Scientist: An arginine on a helix sits in the middle of this site on eS12, a protein of the small ribosomal subunit. The binder is an antibody Fv.

Target: MAEEAPAPVVAPVEAPTPILGEPMDLMTALQLVMKKSSAHDGLVKGLREAAKSIEKHAAQLCVLAEDCDQPDYVKLVKALCAEHNVHLVTVPSAKTLGEWAGLCKIDTEGKARKVVGCSCIVVKDYGEESEGLNIVQQYVKSQ

Starting design: VH: EVKLLESGPGLVAPSESLSITCTISGFSISYHRFSWIRQPPGKGLEWLGVIRSKGTTFFNSLFKSRLSITRDNSKSQVFLEMDSLQTDDTAMYYCAKDFDVDDQTYWGQGTSVTVSS VL: EIVMTQSPKFMSTSIGDRVNITCKATQNVKLLLTWYQQKPGQSPQALIFLASKRFTGVPARFTGSGSGTDFTLTINNVKSEDLADYFCLQDRDTSDTFGSGTKLEIK

Backbone model:
């Protein structure tokens, strides 16, 4: 009888796989992409720095929070992206975007605390390839 | 309530050094950039330099040989050091939280520095 | 170095008027221009960023326009509280530059 437990039947625990035939949703994919990019210092945060990055042709993707009640702000970001051929994806809130960008503290339970909201983020470097990146790229091509 | 408060020496003799402390309350400064700006009496605004969240600095080329900007995130403080002051360095000195990740900007009330014998 | 030149240096106007303050850059700063207002005895306060976007709480009578090297701050329906100095700021690269300033006086 081998003394060691069998090799961990805990194969690398993948993120929960959707029901067969169901792909990872876009928001989950985007969150993963931003997490990977953040690990490679690939995120540019805030409207001013995002605009600079877009105009310098350094932007791969622009992520905009929808909870801005200023239509002129949204229009400006969309115009910048269109002018410079930068793909744009929206997320529901600046708080969500700040959390995904690491503008928060993580408590002992792994929950984000003291989140700083961020309305606009540019991904200049995706970092690692991932299934999330494939999904985001397919989405932006279909638009 | 966000507050930036500059604290400096008020009066400095010519050729001496200036140290000003900006104390920030109302938010964590860890993710934010801070600029220093001065305004000579009756004159316009003059950008001195910036310190980014990770400590990288950039300076106005006219002053860069005389300037140092540092930060202490645990004390919520940003510091300006300026060497070899002359009478034309007399000004109101401001710290400001730059328009950065949260699309907000805040200015301190300023501290007056007079360079005189 | 990018030099920002404002015009006029001084302007006297009446309540209800429309005023234009211009800012010219020696190099293309694209949209990376901010307008500040400084009331007497106060710190500067931001009005407009990215050439045309108002900061939260700024009245709609303040509008910004332009791109590249020529920028205009327009104040419609001037009010007595608009008595101030006005500055533009470029922040295209790593070194920022304030404009020369415009003093607005109310008759």
């Amino acid at each position: 009888m081998a003394e060691e437990a069998p090799a961990p039947v805990v194969a690398p625990v993948e993120a929960p796989t959707p029901i067969l035939g169901e792909p990872m949703d876009l928001m989950t994919a985007l969150q993963l992409v931003m997490k990977k990019s953040s690990a490679h210092d690939g995120l540019v945060k805030g409207l001013r720095e995002a605009a600079k990055s877009i105009e310098k042709h350094a932007a791969q993707l622009c992520v905009l929070a929808e909870d801005c009640d200023q239509p002129d702000y949204v229009k400006l970001v969309k115009a910048l992206c269109a002018e410079h051929n930068v793909h744009l994806v929206t997320v529901p809130s600046a708080k969500t975007l700040g959390e995904w960008a690491g503008l928060c503290k993580i408590d002992t339970e792994g929950k984000a605390r003291k989140v700083v909201g961020c309305s606009c983020i540019v991904v200049k470097d995706y970092g690692e390839e991932s299934e999330g990146l494939n999904i985001v790229q397919q989405y932006v091509k279909s638009q | 309530e966000v507050k930036l408060l500059e604290s400096g020496p008020g009066l400095v003799a010519p050729s001496e050094s200036l140290s000003i402390t900006c104390t920030i309350s109302g938010f964590s400064i860890s993710y934010h950039r801070f600029s220093w700006i001065r305004q000579p009496p009756g004159k316009g605004l003059e950008w001195l330099g910036v310190i980014r969240s990770k400590g990288t600095t950039f300076f106005n080329s006219l002053f860069k040989s005389r300037l140092s900007i540092t930060r202490d995130n645990s004390k919520s403080q940003v510091f300006l050091e300026m060497d070899s002051l002359q009478t034309d360095d007399t000004a109101m000195y401001y710290c400001a939280k730059d328009f950065d990740v949260d699309d907000q900007t805040y200015w301190g009330q300023g501290t007056s520095v007079t360079v005189s014998s | 170095e990018i030099v920002m030149t404002q015009s006029p240096k001084f302007m006297s106007t009446s309540i209800g008027d429309r005023v234009n303050i211009t800012c010219k850059a020696t190099q293309n700063v694209k949209l990376l221009l901010t307008w500040y207002q400084q009331k007497p005895g106060q710190s500067p306060q931001a009005l407009i960023f990215l050439a045309s976007k108002r900061f939260t709480g700024v009245p709609a009578r303040f509008t910004g326009s332009g791109s590249g090297t020529d920028f205009t701050l327009t104040i419609n329906n001037v009010k007595s509280e608009d008595l101030a100095d006005y500055f533009c700021l470029q922040d295209r690269d790593t070194s920022d530059t304030f404009g020369s300033g415009t003093k607005l006086e109310i008759k």

Colleague: That is Arg48, which salt-bridges to VH Asp98 and VL Asp91. Numbering is sequential along each chain, and residues without VH or VL belong to the target. All structures and binding effects here are computed, not measured.

Scientist: Do serine in place of VH Phe99, isoleucine in place of VH Val101 and tryptophan in place of VL Arg92 loosen the hold?

Colleague: Yes, the predicted hold drops sharply, with no reliable pose. Originally VH Phe99 rests on Arg48, VH Val101 meets Lys45 and Leu103, and VL Arg92 grazes Lys52. No single replacement can be blamed. The start remains the template, the design we build on.

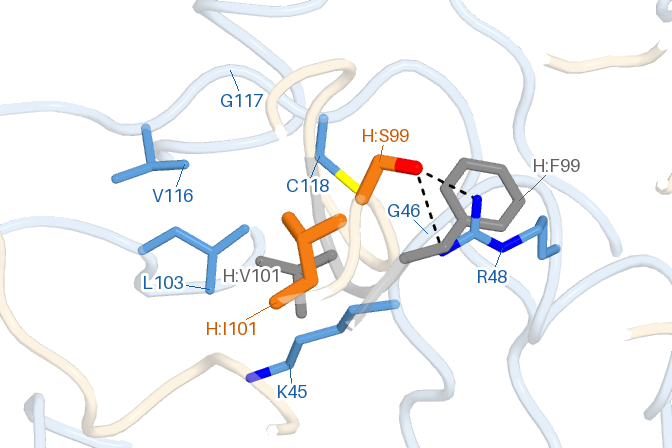
Isoleucine at VH 101 and serine at VH 99 near Lys45, Arg48 and Leu103, with old side chains gray, new ones orange and target residues blue. The close-ups each come from a single predicted structure, whose polar contacts are dashed; a bond that most other predictions lack is treated as absent in the text.

Scientist: What would you expect from asparagine in place of VH Lys54 and phenylalanine in place of VH Asp103?

Colleague: Probably much weaker binding, and the pose is uncertain. VH Lys54 pairs with Asp41, and VH Asp103 hydrogen-bonds to the Leu47 backbone. Asparagine lacks the charge and phenylalanine the polar atoms, so either may matter.

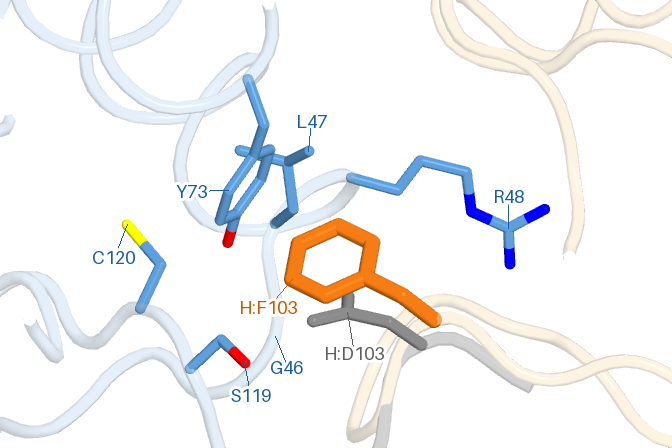
Phenylalanine at VH 103 near Leu47 and Tyr73, overlaid on the template's pose.

Scientist: Consider leucine in place of VH Asp100 and tyrosine in place of VL Lys53. Do they raise, lower or preserve binding?

Colleague: They lower predicted binding greatly, leaving no dependable structure. VH Asp100 only brushes Lys45 and Gly46, while VL Lys53 hydrogen-bonds to Gln70 and lies against Tyr73. A rigid ring may fit poorly there.

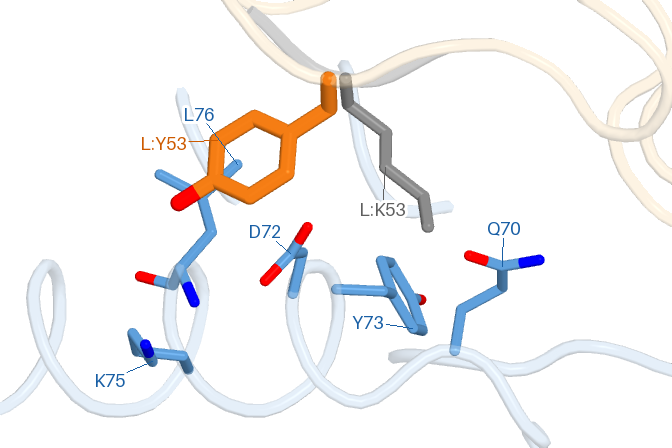
Tyrosine at VL 53 near Gln70 and Tyr73, overlaid on the template's pose.

Scientist: Do lysine in place of VH Tyr31 and asparagine in place of VL Arg92 reduce the hold?

Colleague: Yes, the modelled hold is far weaker, and placement is unclear. VH Tyr31 covers Leu103 and Val116 and hydrogen-bonds to the Cys104 backbone. That greasy patch plausibly disfavors a charge, though VL 92 changes too.

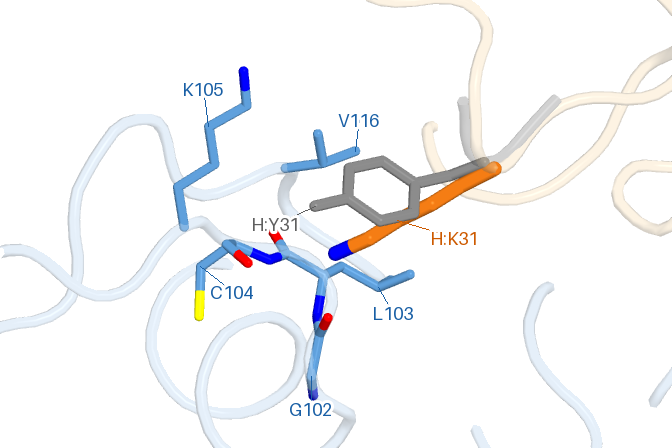
Lysine at VH 31 near Leu103, Cys104 and Val116, overlaid on the template's pose.

Scientist: What should tryptophan in place of VH Tyr31 and tyrosine in place of VH Asp103 do?

Colleague: Weaken binding severely, by prediction, again without a trustworthy pose. Both add bulk where the template bonds to target backbone, at Cys104 and Leu47, and may spoil that geometry.

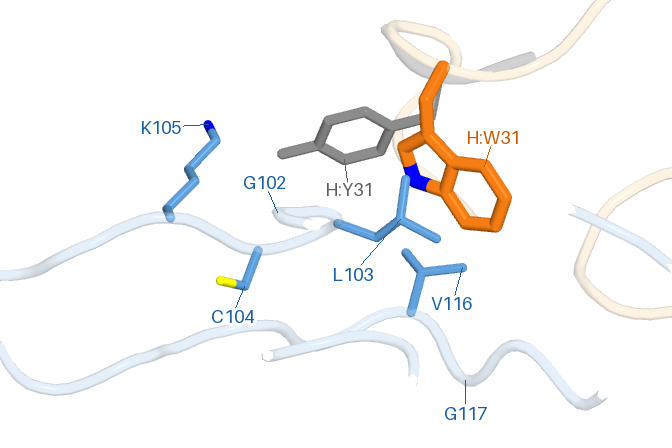
Tryptophan at VH 31 near Leu103 and Cys104, overlaid on the template's pose.

Scientist: Consider glutamine in place of VH Asp98, tryptophan in place of VH Asp100 and tyrosine in place of VL Lys30. Which way does binding move?

Colleague: Far down in the prediction, with no settled pose. Neutral glutamine cannot keep the salt bridge to Arg48, and VL 30 gives up a positive charge beside Glu55. The tryptophan might also crowd Gly46.

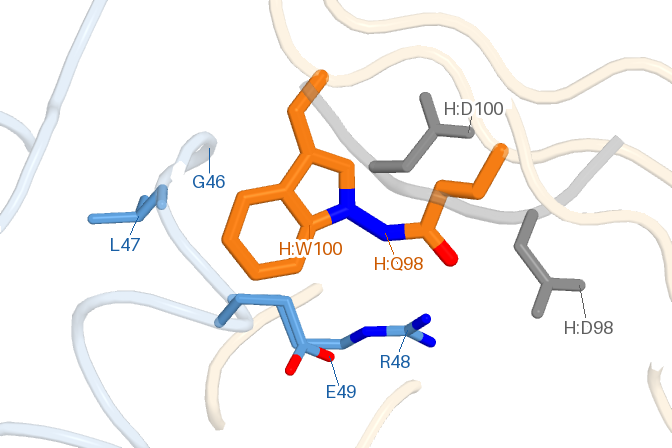
Tryptophan at VH 100 and glutamine at VH 98 near Gly46 and Arg48, overlaid on the template's pose.

Scientist: Do aspartate in place of VL Leu31, phenylalanine in place of VL Leu50 and asparagine in place of VL Asp93 weaken the hold?

Colleague: Yes, the computed hold falls steeply. VL Asp31 brings negative charge close to Glu55, which probably repels it. VL Phe50 adds Arg48 to its contacts, but the binder shifts and VL Lys53 no longer nestles against Gln70 and Tyr73. VL 93 stays peripheral.

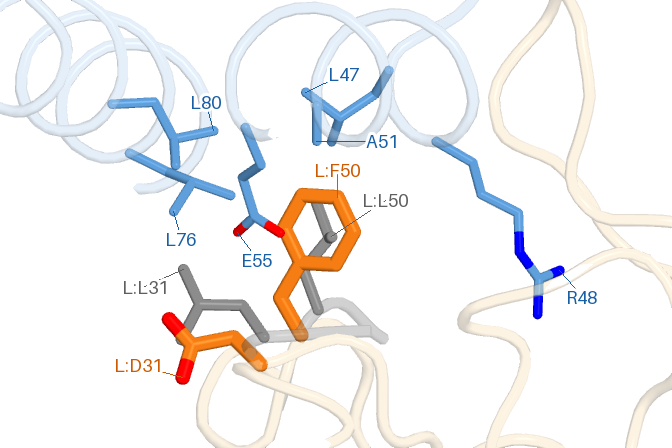
Phenylalanine at VL 50 and aspartate at VL 31 near Leu47, Glu55 and Leu76.

Scientist: What do you expect of serine in place of VH Phe99 and isoleucine in place of VL Leu31?

Colleague: Stronger predicted binding, so this becomes the template. VH 99 trades ring packing on Arg48 for a backbone hydrogen bond to it. VL Ile31 settles onto Leu80, which the leucine only skimmed, suggesting a better hydrophobic fit. Evidently this serine, also in the first design, can be accommodated.

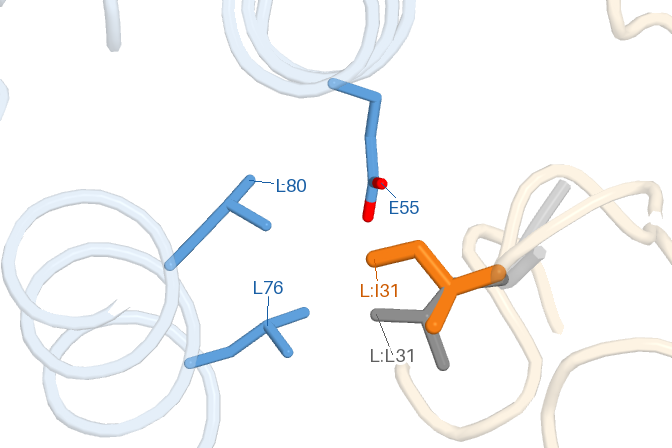
Isoleucine at VL 31 near Glu55, Leu76 and Leu80.

Scientist: Consider lysine in place of VH Arg52 and phenylalanine in place of VL Leu32. Does binding rise, fall or stay level?

Colleague: It is predicted to rise, and both carry forward. VL Leu32 leans on Lys52 alone, whereas the ring spans Ala51, Lys52 and Glu55. That broader cover is the likelier cause, since neither residue at VH 52 steadily touches the target.

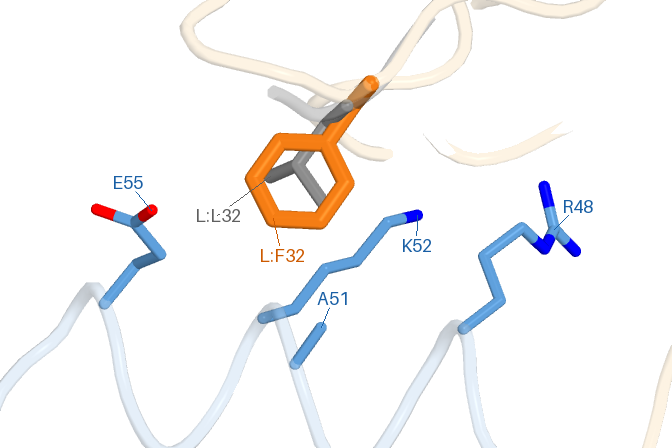
Phenylalanine at VL 32 near Ala51, Lys52 and Glu55.

Scientist: Do lysine in place of VH Arg33 and leucine in place of VL Phe32 reduce the hold?

Colleague: Yes, the expected hold weakens, so the template stays. VH Lys33 keeps the salt bridge to Glu49, but VL Leu32 falls short of Glu55, and VH Ser99 loses its bond to Arg48. This supports the ring's value without isolating it.

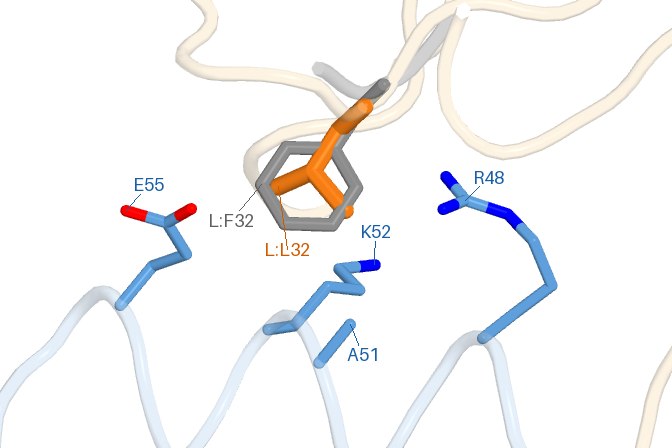
Leucine at VL 32 near Ala51, Lys52 and Glu55.

Scientist: What would valine in place of VH Asp103 and lysine in place of VL Ile31 do?

Colleague: Probably weaken binding a great deal, with no credible pose. Valine's side chain cannot bond to the Leu47 backbone, and lysine would bring charge to nonpolar Leu80.

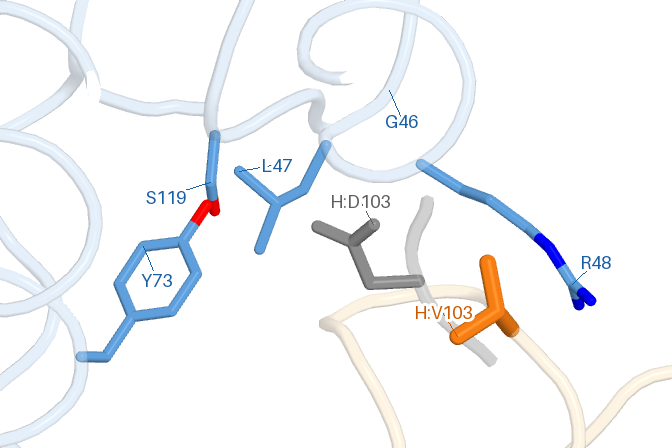
Valine at VH 103 near Leu47 and Tyr73.

Scientist: Consider valine in place of VL Leu50, asparagine in place of VL Lys53 and serine in place of VL Asp91. What happens to binding?

Colleague: Modelled binding rises, giving a new template. VL Val50 still touches Leu47, Arg48 and Leu76. VL Asn53 swaps packing for a hydrogen bond to the Tyr73 backbone, and VH Asp103 now bonds to Tyr73 too. VL Ser91 gives up the Arg48 salt bridge but retains a backbone bond to Lys52. Smaller side chains may let the loops seat better.

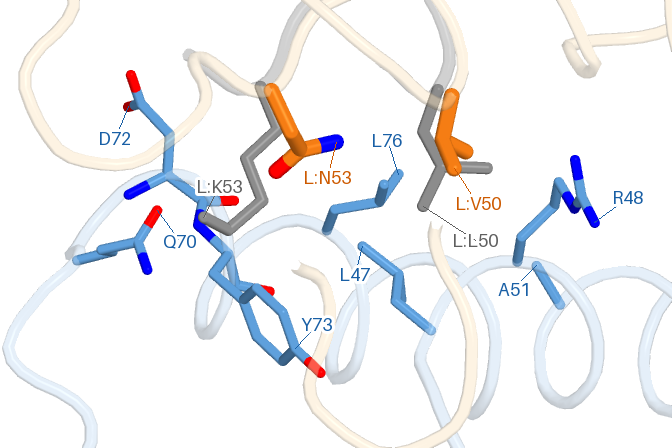
Valine at VL 50 and asparagine at VL 53 near Leu47, Tyr73 and Leu76.

Scientist: Do leucine in place of VH Tyr31, aspartate in place of VH Arg33 and glutamine in place of VL Thr56 loosen the hold?

Colleague: No, the predicted hold is about the same, and the template stands. VH Leu31 keeps Leu103 and Val116 but loses Cys104. VH Asp33 drops both the attraction to Glu49 and the repulsion from Arg48, which may offset each other. VL 56 still only grazes Gln70.

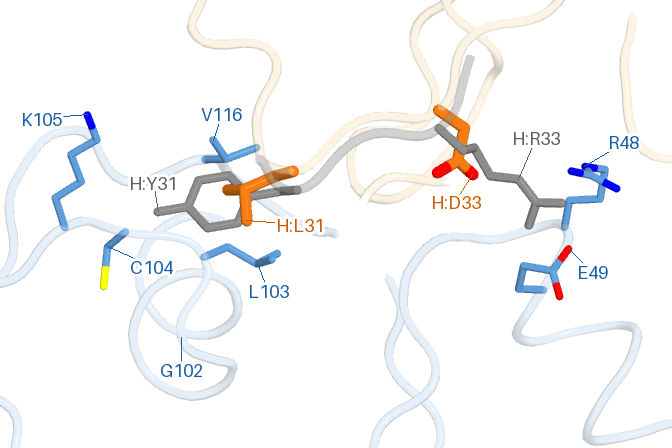
Leucine at VH 31 and aspartate at VH 33 near Arg48, Glu49 and Leu103.

Scientist: What would you expect from asparagine in place of VH Lys54 and tryptophan in place of VL Phe32?

Colleague: Probably weaker binding, so neither is kept. VL Trp32 reaches Arg48 and hydrogen-bonds to Glu55, but VL Ile31 slides from Leu80 to Leu76, and the Asp41 salt bridge disappears. Those losses may outweigh the gains.

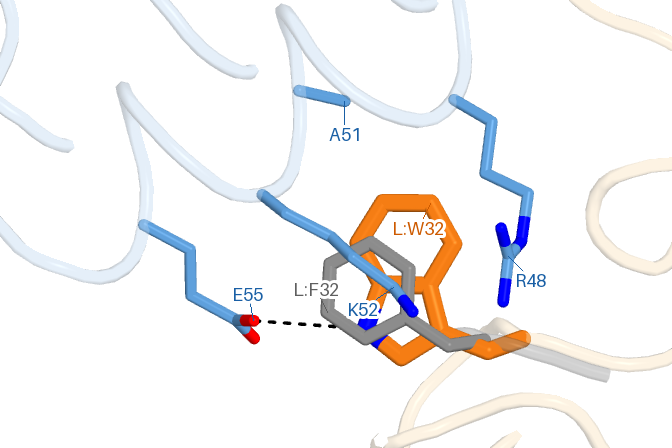
Tryptophan at VL 32 near Arg48, Lys52 and Glu55.

Scientist: Consider aspartate in place of VH Lys54, asparagine in place of VH Val101 and tryptophan in place of VL Arg92. Is binding raised, lowered or preserved?

Colleague: Greatly lowered in the prediction, and the pose is unresolved. Aspartate could repel Asp41, and asparagine would put a polar group against Leu103. Whether VL 92 keeps its backbone bond to Lys52 is unknown.

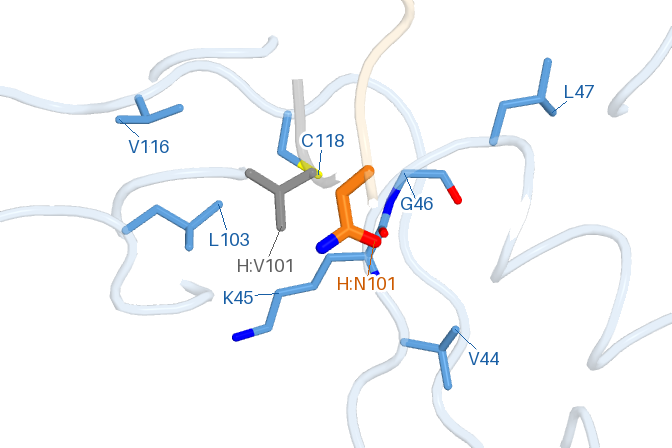
Asparagine at VH 101 near Lys45 and Leu103, overlaid on the template's pose.

Scientist: Which design comes out best overall?

Colleague: The one carrying VH Lys52 and Ser99 with VL Ile31, Phe32, Val50, Asn53 and Ser91. It is predicted to bind far better than the start, with a confidently modelled interface.

Final design: VH: EVKLLESGPGLVAPSESLSITCTISGFSISYHRFSWIRQPPGKGLEWLGVIKSKGTTFFNSLFKSRLSITRDNSKSQVFLEMDSLQTDDTAMYYCAKDSDVDDQTYWGQGTSVTVSS VL: EIVMTQSPKFMSTSIGDRVNITCKATQNVKIFLTWYQQKPGQSPQALIFVASNRFTGVPARFTGSGSGTDFTLTINNVKSEDLADYFCLQSRDTSDTFGSGTKLEIK

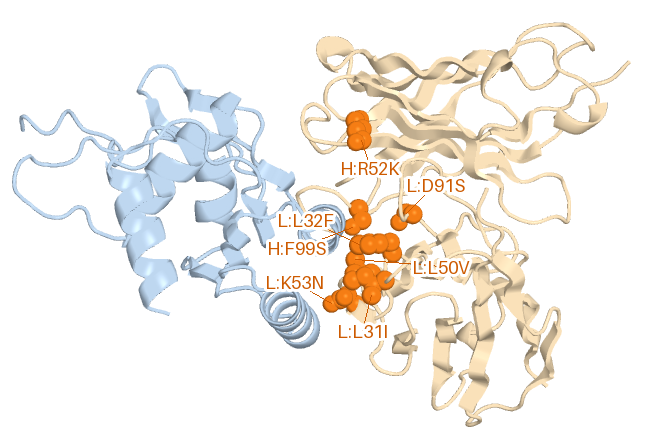
The final complex, with the target pale blue, the binder pale orange and side chains that differ from the start as orange spheres.

Scientist: So what does this target want?

Colleague: The predictions favor nonpolar cover along its helices: isoleucine at VL 31 for Leu80, phenylalanine at VL 32 across Ala51, Lys52 and Glu55, and a compact VL 50 by Leu47 and Leu76. Around Leu103, they favor valine at VH 101 and tyrosine or leucine at VH 31.

They also favor aspartate at VH 98 for Arg48 and at VH 103 for Leu47 and Tyr73, lysine at VH 54 for Asp41, and small polar residues at VH 99, VL 53 and VL 91.

Designs fare poorly with charge at VH 31 or VL 31, an acid facing Asp41, or hydrophobic or aromatic replacements at VH 100 or VH 103. Since replacements always come in groups, each preference remains an inference.